Engineer: The target is a KANL3/Tex30 alpha/beta hydrolase-like domain-containing protein from Glycine subgen. Soja: MVACMKDINVSAVVCLGYPLKGINGAVRDETLLQLTVPTKFVQGSKDALCPLEKLEATRKKMKVPNELHVIDGGDHSFKIGKKHLQANNSTQDEAEDVAVQAIAAFFFRSLEG

The starting antibody Fv, numbered sequentially along each chain, is: VH: QVQLVQSGAEVKKPGSSVKVSCKASGGTLRVYVISWVRQAPGQGLEWMGWIGQDFGGPNYAQKFQGRVIITADESSNTAYMELNSLKSEDTAVYYCAKLSLRLRLGGGGILPPGLDIWGQGTMVTVSS VL: DIVLTQTPLSLPVSLGDQASISCRSSQSLLDSNGDTSLHWYLQKPGQSPKLLIYKVSDRASGVPDRFSGSGSGTDFTLKISRVEAEDLGVYFCSQTDLLLRTTFGAGTKLELK

Predicted starting complex, target first:
């Protein structure tokens, strides 16, 4: 079902760029709804394979605690356009570092820290 | 790149309080862990506590429990350390520092490899 | 409560000497994940401390290969193969536990004879 789940531990799951949109536009959330551990999503706001409004709908159906980090202006590969970076006085490296720290915080909380 | 800039030196009387600020740039404070460390003149480093809004802090060293208040203000991207009931023994340079968290490959969570970015330090002098 | 004991507290050297600094922990620093979060900092006169070695033996960015760290369990060593003037200052070992609490050793002052 899902090919984008890259890092799993016994207490939590992180989904990086989950491809929620199927080939016919249908939502592909079956595996997500079966998850039994806390789940964090990291998604680009311009990721065409995962419209954020559809992801929000899926997150509300999930029976586990879950949270979302949005990479503002990021595509499916988390790349941000140069004009967007300049307009926000930011860099690709800074956006990636913030995302890594958000994941680290999630794991820390999930390990009962 | 993340940088930490602290407020200026302070001279205080015994029994008063001090509040030192630590402003972050090049990142979002909410996702970081900021530790506070002090160093009395000619002495070693003494950890006081940490704050990480997304990490569930603050957490305090037992020695400072009840006297220290560590806070963060997301809107100003600034962390604060307040030390109450000051004594001459509290004369020290106070540092804020970012804890460098890394992800463990293979799904093992986090690796806290140390304090990689330090503020410039704030001298607090407590004199009677 | 973990105590880190550094020896010596003062280490007089001549430039070009090999230097060795010991850090002993009151209890094993091997965590449940098989990692050891034992770190070394250098504080030069008038400066903030800087991370030198993390995880026992990994050099921080820009740290020359004349610095090496070793050890396991409770006994750790920092070695400088050929002391240079820029290496003078106070060296601290530290540990960070899984609750992100930090302990420092008392420091070792590396100074000229």
């Amino acid at each position: 079902m899902v090919a984008c789940m890259k890092d799993i531990n016994v207490s939590a799951v992180v989904c990086l760029g989950y491809p929620l949109k199927g080939i016919n536009g249908a939502v592909r959330d079956e595996t997500l709804l079966q998850l039994t551990v806390p789940t964090k999503f990291v998604q680009g706001s311009k990721d065409a394979l995962c419209p954020l409004e559809k992801l929000e709908a899926t997150r509300k159906k999930m029976k586990v605690p879950n949270e979302l980090h949005v990479i503002d202006g990021g595509d499916h590969s988390f790349k941000i356009g140069k004009k967007h970076l300049q307009a926000n006085n930011s860099t690709q490296d800074e956006a990636e570092d913030v995302a890594v720290q958000a994941i680290a915080a999630f794991f820390f909380r999930s390990l009962e820290g | 790149q993340v940088q930490l800039v602290q407020s200026g030196a302070e001279v205080k009387k015994p029994g008063s309080s001090v509040k030192v600020s630590c402003k972050a740039s090049g990142g979002t404070l909410r996702v970081y862990v900021i530790s506070w460390v002090r160093q009395a003149p000619g002495q070693g480093l003494e950890w006081m506590g940490w704050i990480g809004q997304d990490f569930g802090g603050p957490n305090y060293a037992q020695k400072f429990q009840g006297r220290v208040i560590i806070t963060a203000d997301e809107s100003s991207n600034t962390a604060y350390m307040e030390l109450n009931s000051l004594k001459s023994e509290d004369t020290a340079v106070y540092y804020c520092a970012k804890l460098s968290l890394r992800l463990r490959l293979g799904g093992g969570g986090i690796l806290p490899p140390g304090l990689d970015i330090w503020g410039q330090g704030t001298m607090v002098t407590v004199s009677s | 409560d973990i105590v880190l004991t550094q020896t010596p507290l003062s280490l007089p050297v001549s430039l070009g000497d090999q230097a060795s600094i010991s850090c002993r922990s009151s209890q094993s620093l091997l965590d449940s994940n098989g990692d050891t979060s034992l770190h070394w900092y250098l504080q030069k006169p008038g400066q903030s401390p800087k991370l030198l070695i993390y995880k026992v033996s990994d050099r921080a960015s820009g740290v020359p290969d004349r610095f090496s760290g070793s050890g396991s369990g409770t006994d750790f060593t920092l070695k400088i193969s050929r002391v240079e003037a820029e290496d003078l200052g106070v060296y601290f070992c530290s540990q960070t536990d899984l609750l992100l609490r930090t302990t420092f050793g008392a420091g070792t002052k590396l100074e000229l004879k």

Analyst: All structures and effects on binding here are computational predictions, not measurements.

Engineer: What does heavy-chain G26D/D54S/I110D do?

Analyst: It is predicted to weaken binding, so it is dropped. G26 has no stable contact, D54's backbone hydrogen-bonds to target R109, and I110 rests against target A104. The candidate has no reliable pose. Burying a charge against A104 could be costly, but the substitutions cannot be separated.

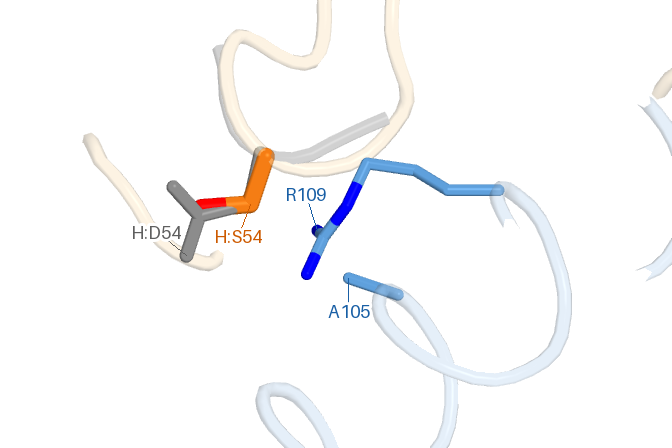
Heavy-chain D54S near target A105 and R109, with the old side chain gray, the new one orange and target residues blue. Throughout, dashed lines are the polar contacts of just the one model drawn; the text goes by what most predictions agree on, which may be fewer bonds.

Engineer: How about heavy-chain V31F/Y32D/L101G?

Analyst: Predicted affinity is lower, and the starting design stays. V31 and L101's backbone normally engage target Q101, while Y32 grazes target D97. Placement now becomes uncertain, perhaps from crowding, repulsion between aspartates or a floppier CDR-H3.

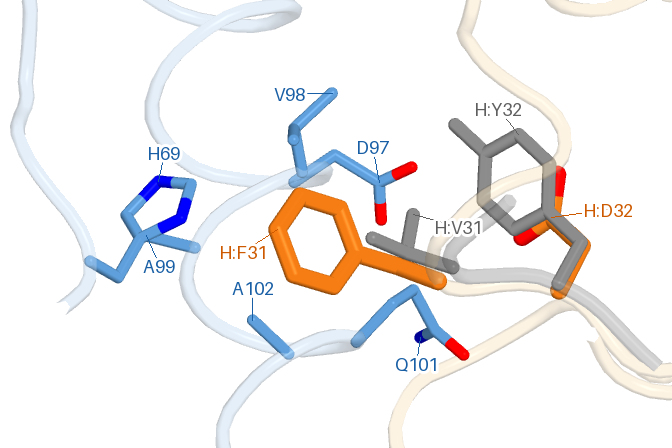
Heavy-chain V31F/Y32D, overlaid on the earlier pose, near target D97, V98 and Q101.

Engineer: And heavy-chain Y32I/P58A/I110L?

Analyst: These are predicted to be tolerated, with no gain worth keeping. Position 32 loses its faint touch on target D97, and 58 stays clear of the target. Leucine at 110 still covers target A104, suggesting that a similar hydrophobic side chain serves there.

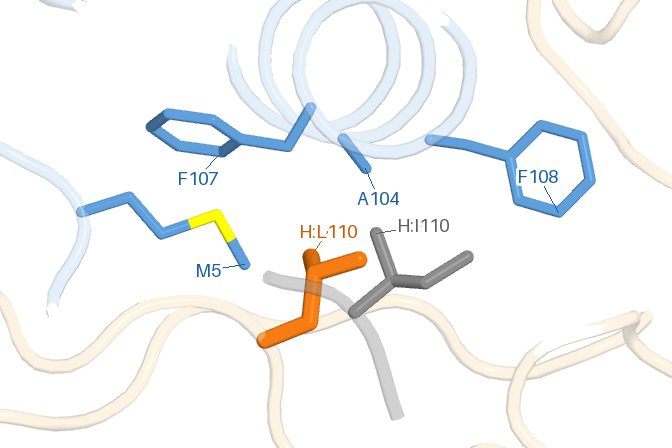
Heavy-chain I110L among target M5, A104, F107 and F108.

Engineer: What about heavy-chain D54F/L103Y with light-chain L100G?

Analyst: The combination is predicted to be damaging and is discarded. Originally, heavy-chain D54 bonds to target R109, heavy-chain L103 nestles against target V100, I103 and A104, and light-chain L100 meets target F108. No dependable pose remains, possibly because both hydrophobic contacts are disturbed.

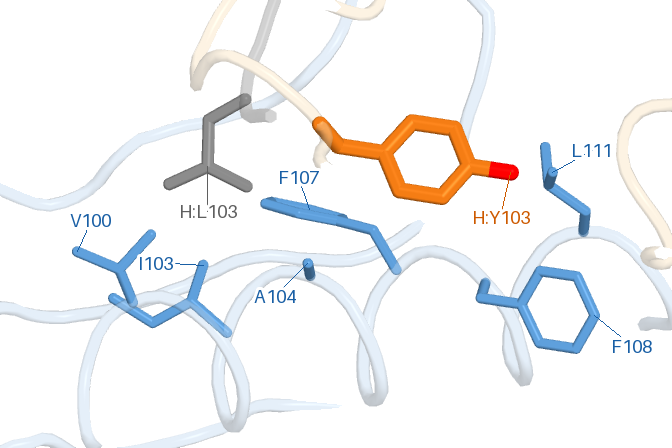
Heavy-chain L103Y beside target V100, I103 and A104.

Engineer: What does light-chain L100S do alone?

Analyst: It is predicted to be deleterious, so leucine stays. This CDR-L3 residue lies against target F108, and with serine the antibody cannot be placed confidently. I infer that leucine's fit against that ring helps anchor the complex, which a small polar side chain cannot do.

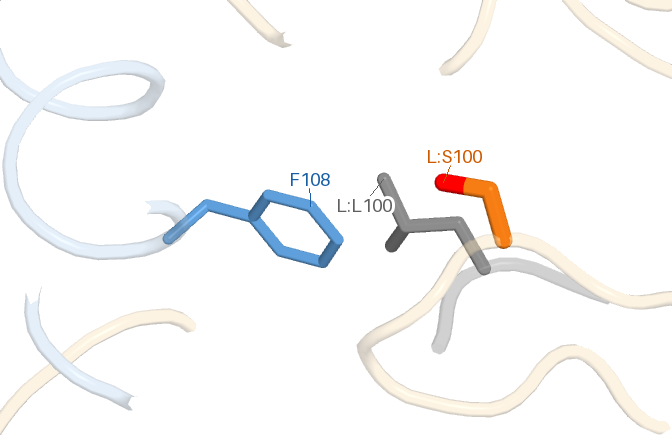
Light-chain L100S, overlaid on the earlier pose, beside target F108.

Engineer: And light-chain N33H?

Analyst: Its predicted effect is neutral, and it is not adopted here. The CDR-L1 asparagine has no consistent partner, whereas histidine reaches D7 in a target loop. That added contact apparently achieves little by itself.

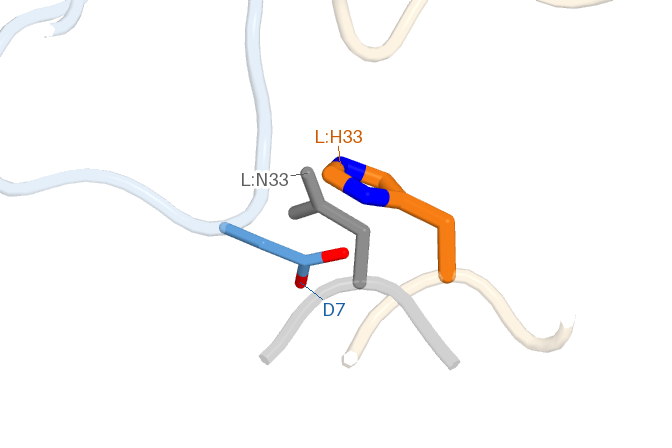
Light-chain N33H beside target D7.

Engineer: How does heavy-chain D54Y/G107S with light-chain L99M fare?

Analyst: Predicted affinity is essentially unchanged, so we keep the starting design. Heavy-chain Y54 retains the hydrogen bond to target R109, as a backbone interaction can. Heavy-chain G107 only brushes target I8, and serine extends that light touch to target K6 and D7. Light-chain 99 loses its contact with target G113.

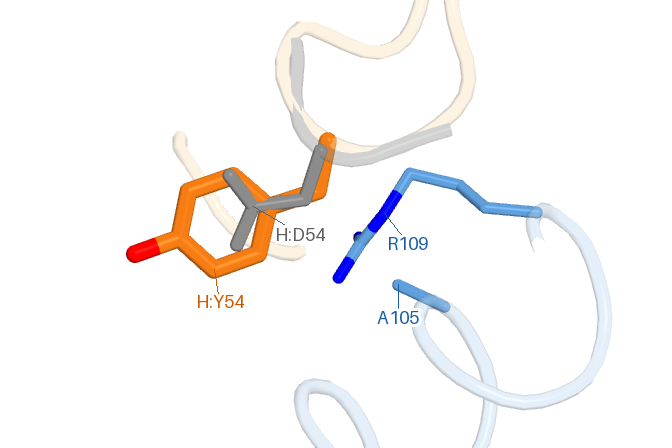
Heavy-chain D54Y near target A105 and R109.

Engineer: What about heavy-chain F55Y/L103V with light-chain L100F?

Analyst: Binding is predicted to weaken, and these are set aside. Heavy-chain F55 normally covers target A104, A105 and F108, with heavy-chain L103 and light-chain L100 on the same helix. The candidate's pose is unreliable. These look like conservative swaps, so the patch may be sensitive to shape, though no single one can be blamed.

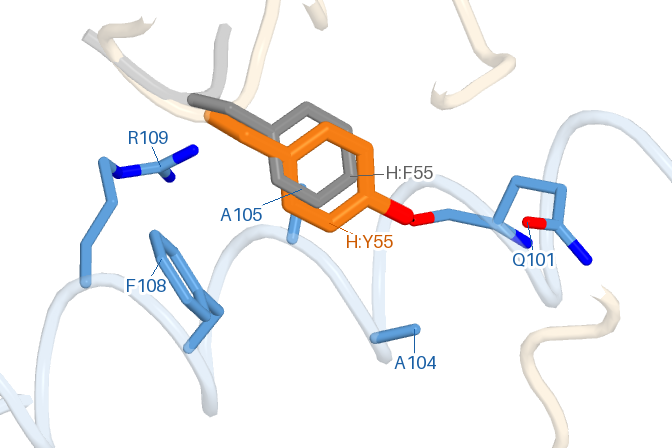
Heavy-chain F55Y near target A104, A105 and F108.

Engineer: And heavy-chain Y32S with light-chain T96S/L99V?

Analyst: This is predicted to be damaging and is not kept. Heavy-chain Y32 skims target D97, light-chain L99 touches target G113, and light-chain T96 has no regular partner. Such modest contacts do not explain why the candidate lacks a trustworthy pose.

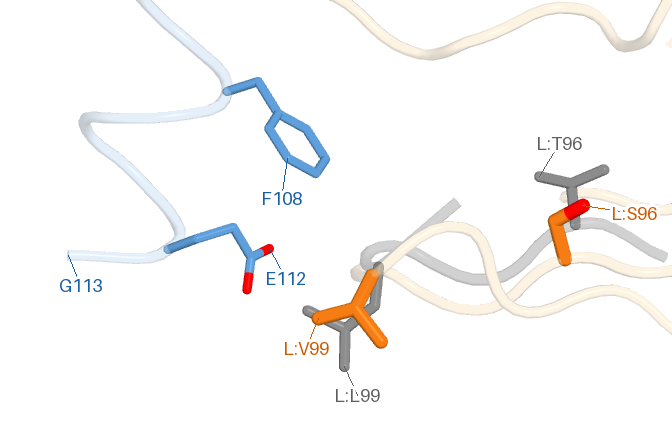
Light-chain T96S/L99V with target F108, E112 and G113.

Engineer: What happens with heavy-chain G27R/L101F and light-chain S32M?

Analyst: Predicted affinity is much higher, making this the best design so far. Heavy-chain F101 keeps leucine's backbone hydrogen bond to target Q101 and adds packing on target A104. Light-chain M32 reaches target N9, where serine had no lasting contact. Heavy-chain 27 has no firm partner before or after.

Elsewhere in the heavy chain, T28 meets target V98, K98 forms a salt bridge with target D97, and L103 trades target A104 for M5. The larger side chains may reseat the antibody, but the credit belongs to the set.

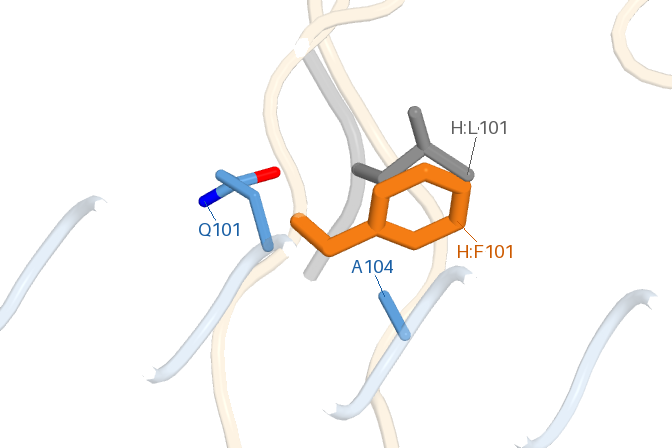
Heavy-chain L101F beside target Q101 and A104.

Engineer: On that background, what about heavy-chain G26W with light-chain N33H/L98S?

Analyst: These are predicted to strengthen binding, and all carry forward. Light-chain N33 by now touches target I8 and hydrogen-bonds to N9; histidine keeps the I8 contact and bonds to target D7 instead, a plausible partner for its ring. Light-chain 98 still grazes target F108 and adds L111. Heavy-chain W26 just reaches target E94, which glycine did not.

Heavy-chain Y32 also gains a hydrogen bond to target D97 and packing on V98, while heavy-chain F101 settles against target Q101. N33H was neutral alone earlier, so its share is unclear.

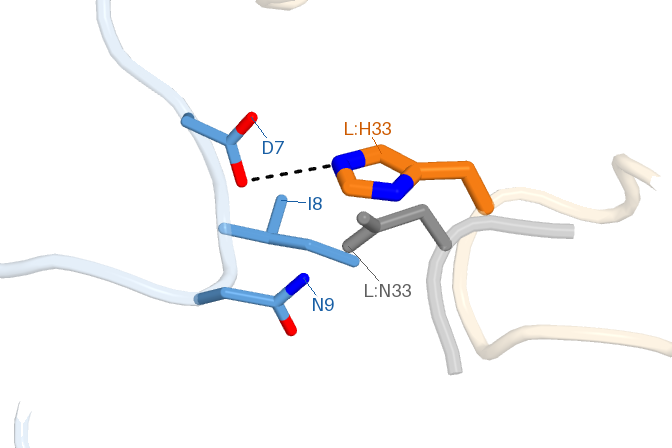
Light-chain N33H beside target D7, I8 and N9.

Engineer: Then what does heavy-chain Y32N do?

Analyst: It is predicted to be beneficial and joins the best design so far. Tyrosine hydrogen-bonds to target D97 and leans on V98 and Q101, whereas asparagine only skims D97 and Q101. Heavy-chain W50 also loses target F108, and heavy-chain F101 loses its packing on target Q101.

In exchange, heavy-chain V2 meets target E94, and heavy-chain G109 pairs backbone to backbone with target K6. Asparagine may permit better seating overall, but the local contacts do not explain the gain.

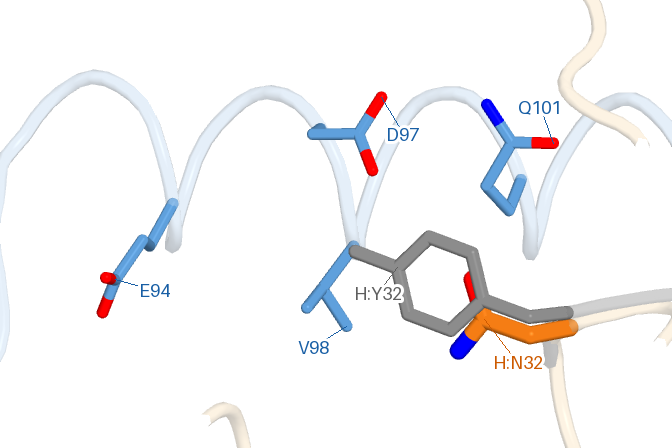
Heavy-chain Y32N near target E94, D97, V98 and Q101.

Engineer: What about light-chain T96S alone?

Analyst: Predicted affinity is much lower, so threonine stays. Neither residue makes a stable target contact. Heavy-chain V2 loses target E94 while heavy-chain W50 regains target F108, which hardly accounts for so large a drop.

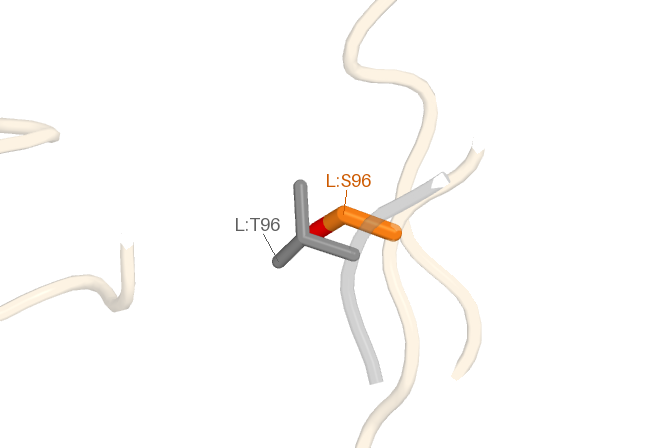
Light-chain T96S, with no target residue close enough to draw.

Engineer: And heavy-chain P58A with light-chain T36S/T96S?

Analyst: Together they are predicted to be neutral, and none is retained. These positions lack steady target contacts before and after. Heavy-chain W50, F101 and G107 gain contacts with target F108, Q101 and K6 respectively, while light-chain H33 loses its packing on target D7. The T96S penalty thus seems to depend on context, and its cause remains uncertain.

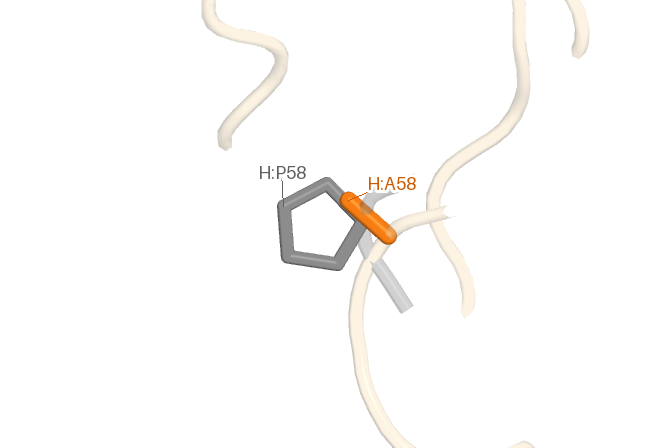
Heavy-chain P58A, with no target residue close enough to draw.

Engineer: How about heavy-chain L105D?

Analyst: It is predicted to be tolerated without improvement, so it is left out. Neither side chain engages the target, probably leaving the charge in solvent. Nearby, heavy-chain G107 gains a backbone hydrogen bond with target K6.

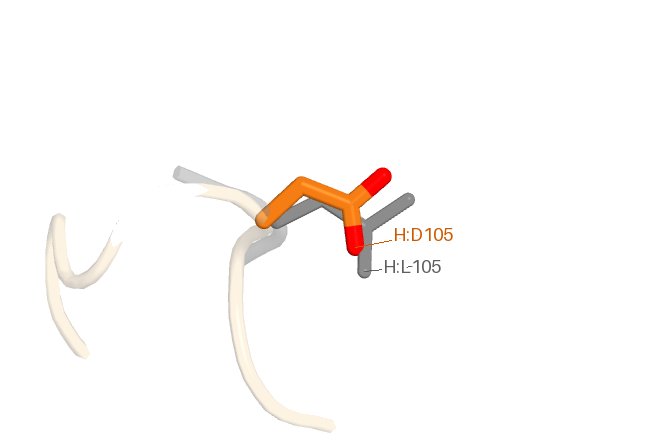
Heavy-chain L105D, with no target residue close enough to draw.

Engineer: Which design is best overall?

Analyst: The one carrying heavy-chain G26W/G27R/Y32N/L101F and light-chain S32M/N33H/L98S. Its predicted affinity is far higher than the starting design's, and its interface is modelled confidently: VH: QVQLVQSGAEVKKPGSSVKVSCKASWRTLRVNVISWVRQAPGQGLEWMGWIGQDFGGPNYAQKFQGRVIITADESSNTAYMELNSLKSEDTAVYYCAKLSFRLRLGGGGILPPGLDIWGQGTMVTVSS VL: DIVLTQTPLSLPVSLGDQASISCRSSQSLLDMHGDTSLHWYLQKPGQSPKLLIYKVSDRASGVPDRFSGSGSGTDFTLKISRVEAEDLGVYFCSQTDSLLRTTFGAGTKLELK

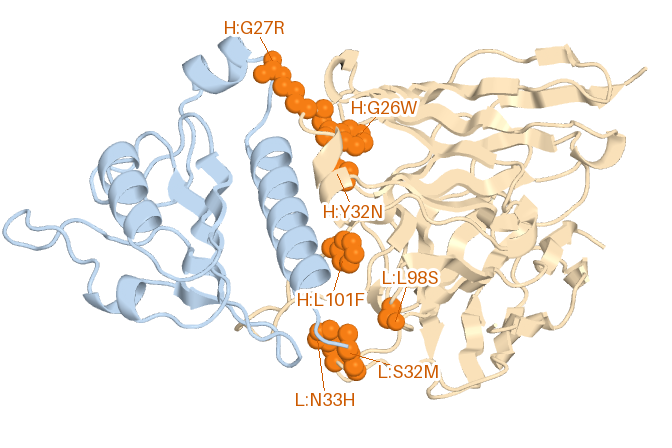
The whole final complex, target pale blue and binder pale orange, with side chains that differ from the start as orange spheres.

Engineer: What does this target want from a binder?

Analyst: The predictions favor well-fitted hydrophobic side chains along the target's helix. Heavy-chain F55, F101 and an isoleucine or leucine at 110 gather around target A104. Heavy-chain L103 covers target M5, V100 and I103, heavy-chain T28 and V31 meet target V98, and light-chain L100 joins heavy-chain F55 on target F108.

Around that core, they favor polar pairing: heavy-chain K98 with target D97, heavy-chain R27 with the backbone of target N88, and the backbones of heavy-chain 54 and 101 with target R109 and Q101. The target loop from K6 to N9 takes backbone hydrogen bonds from heavy-chain 108 to 110, plus contacts from light-chain M32 and H33. At heavy-chain 32, asparagine is preferred to tyrosine despite touching less.

They argue against serine at light-chain 100 and against light-chain T96S alone. More tentatively, since the evidence comes from combined substitutions, they disfavor putting a charge in the hydrophobic core or reshaping heavy-chain F55 and L103.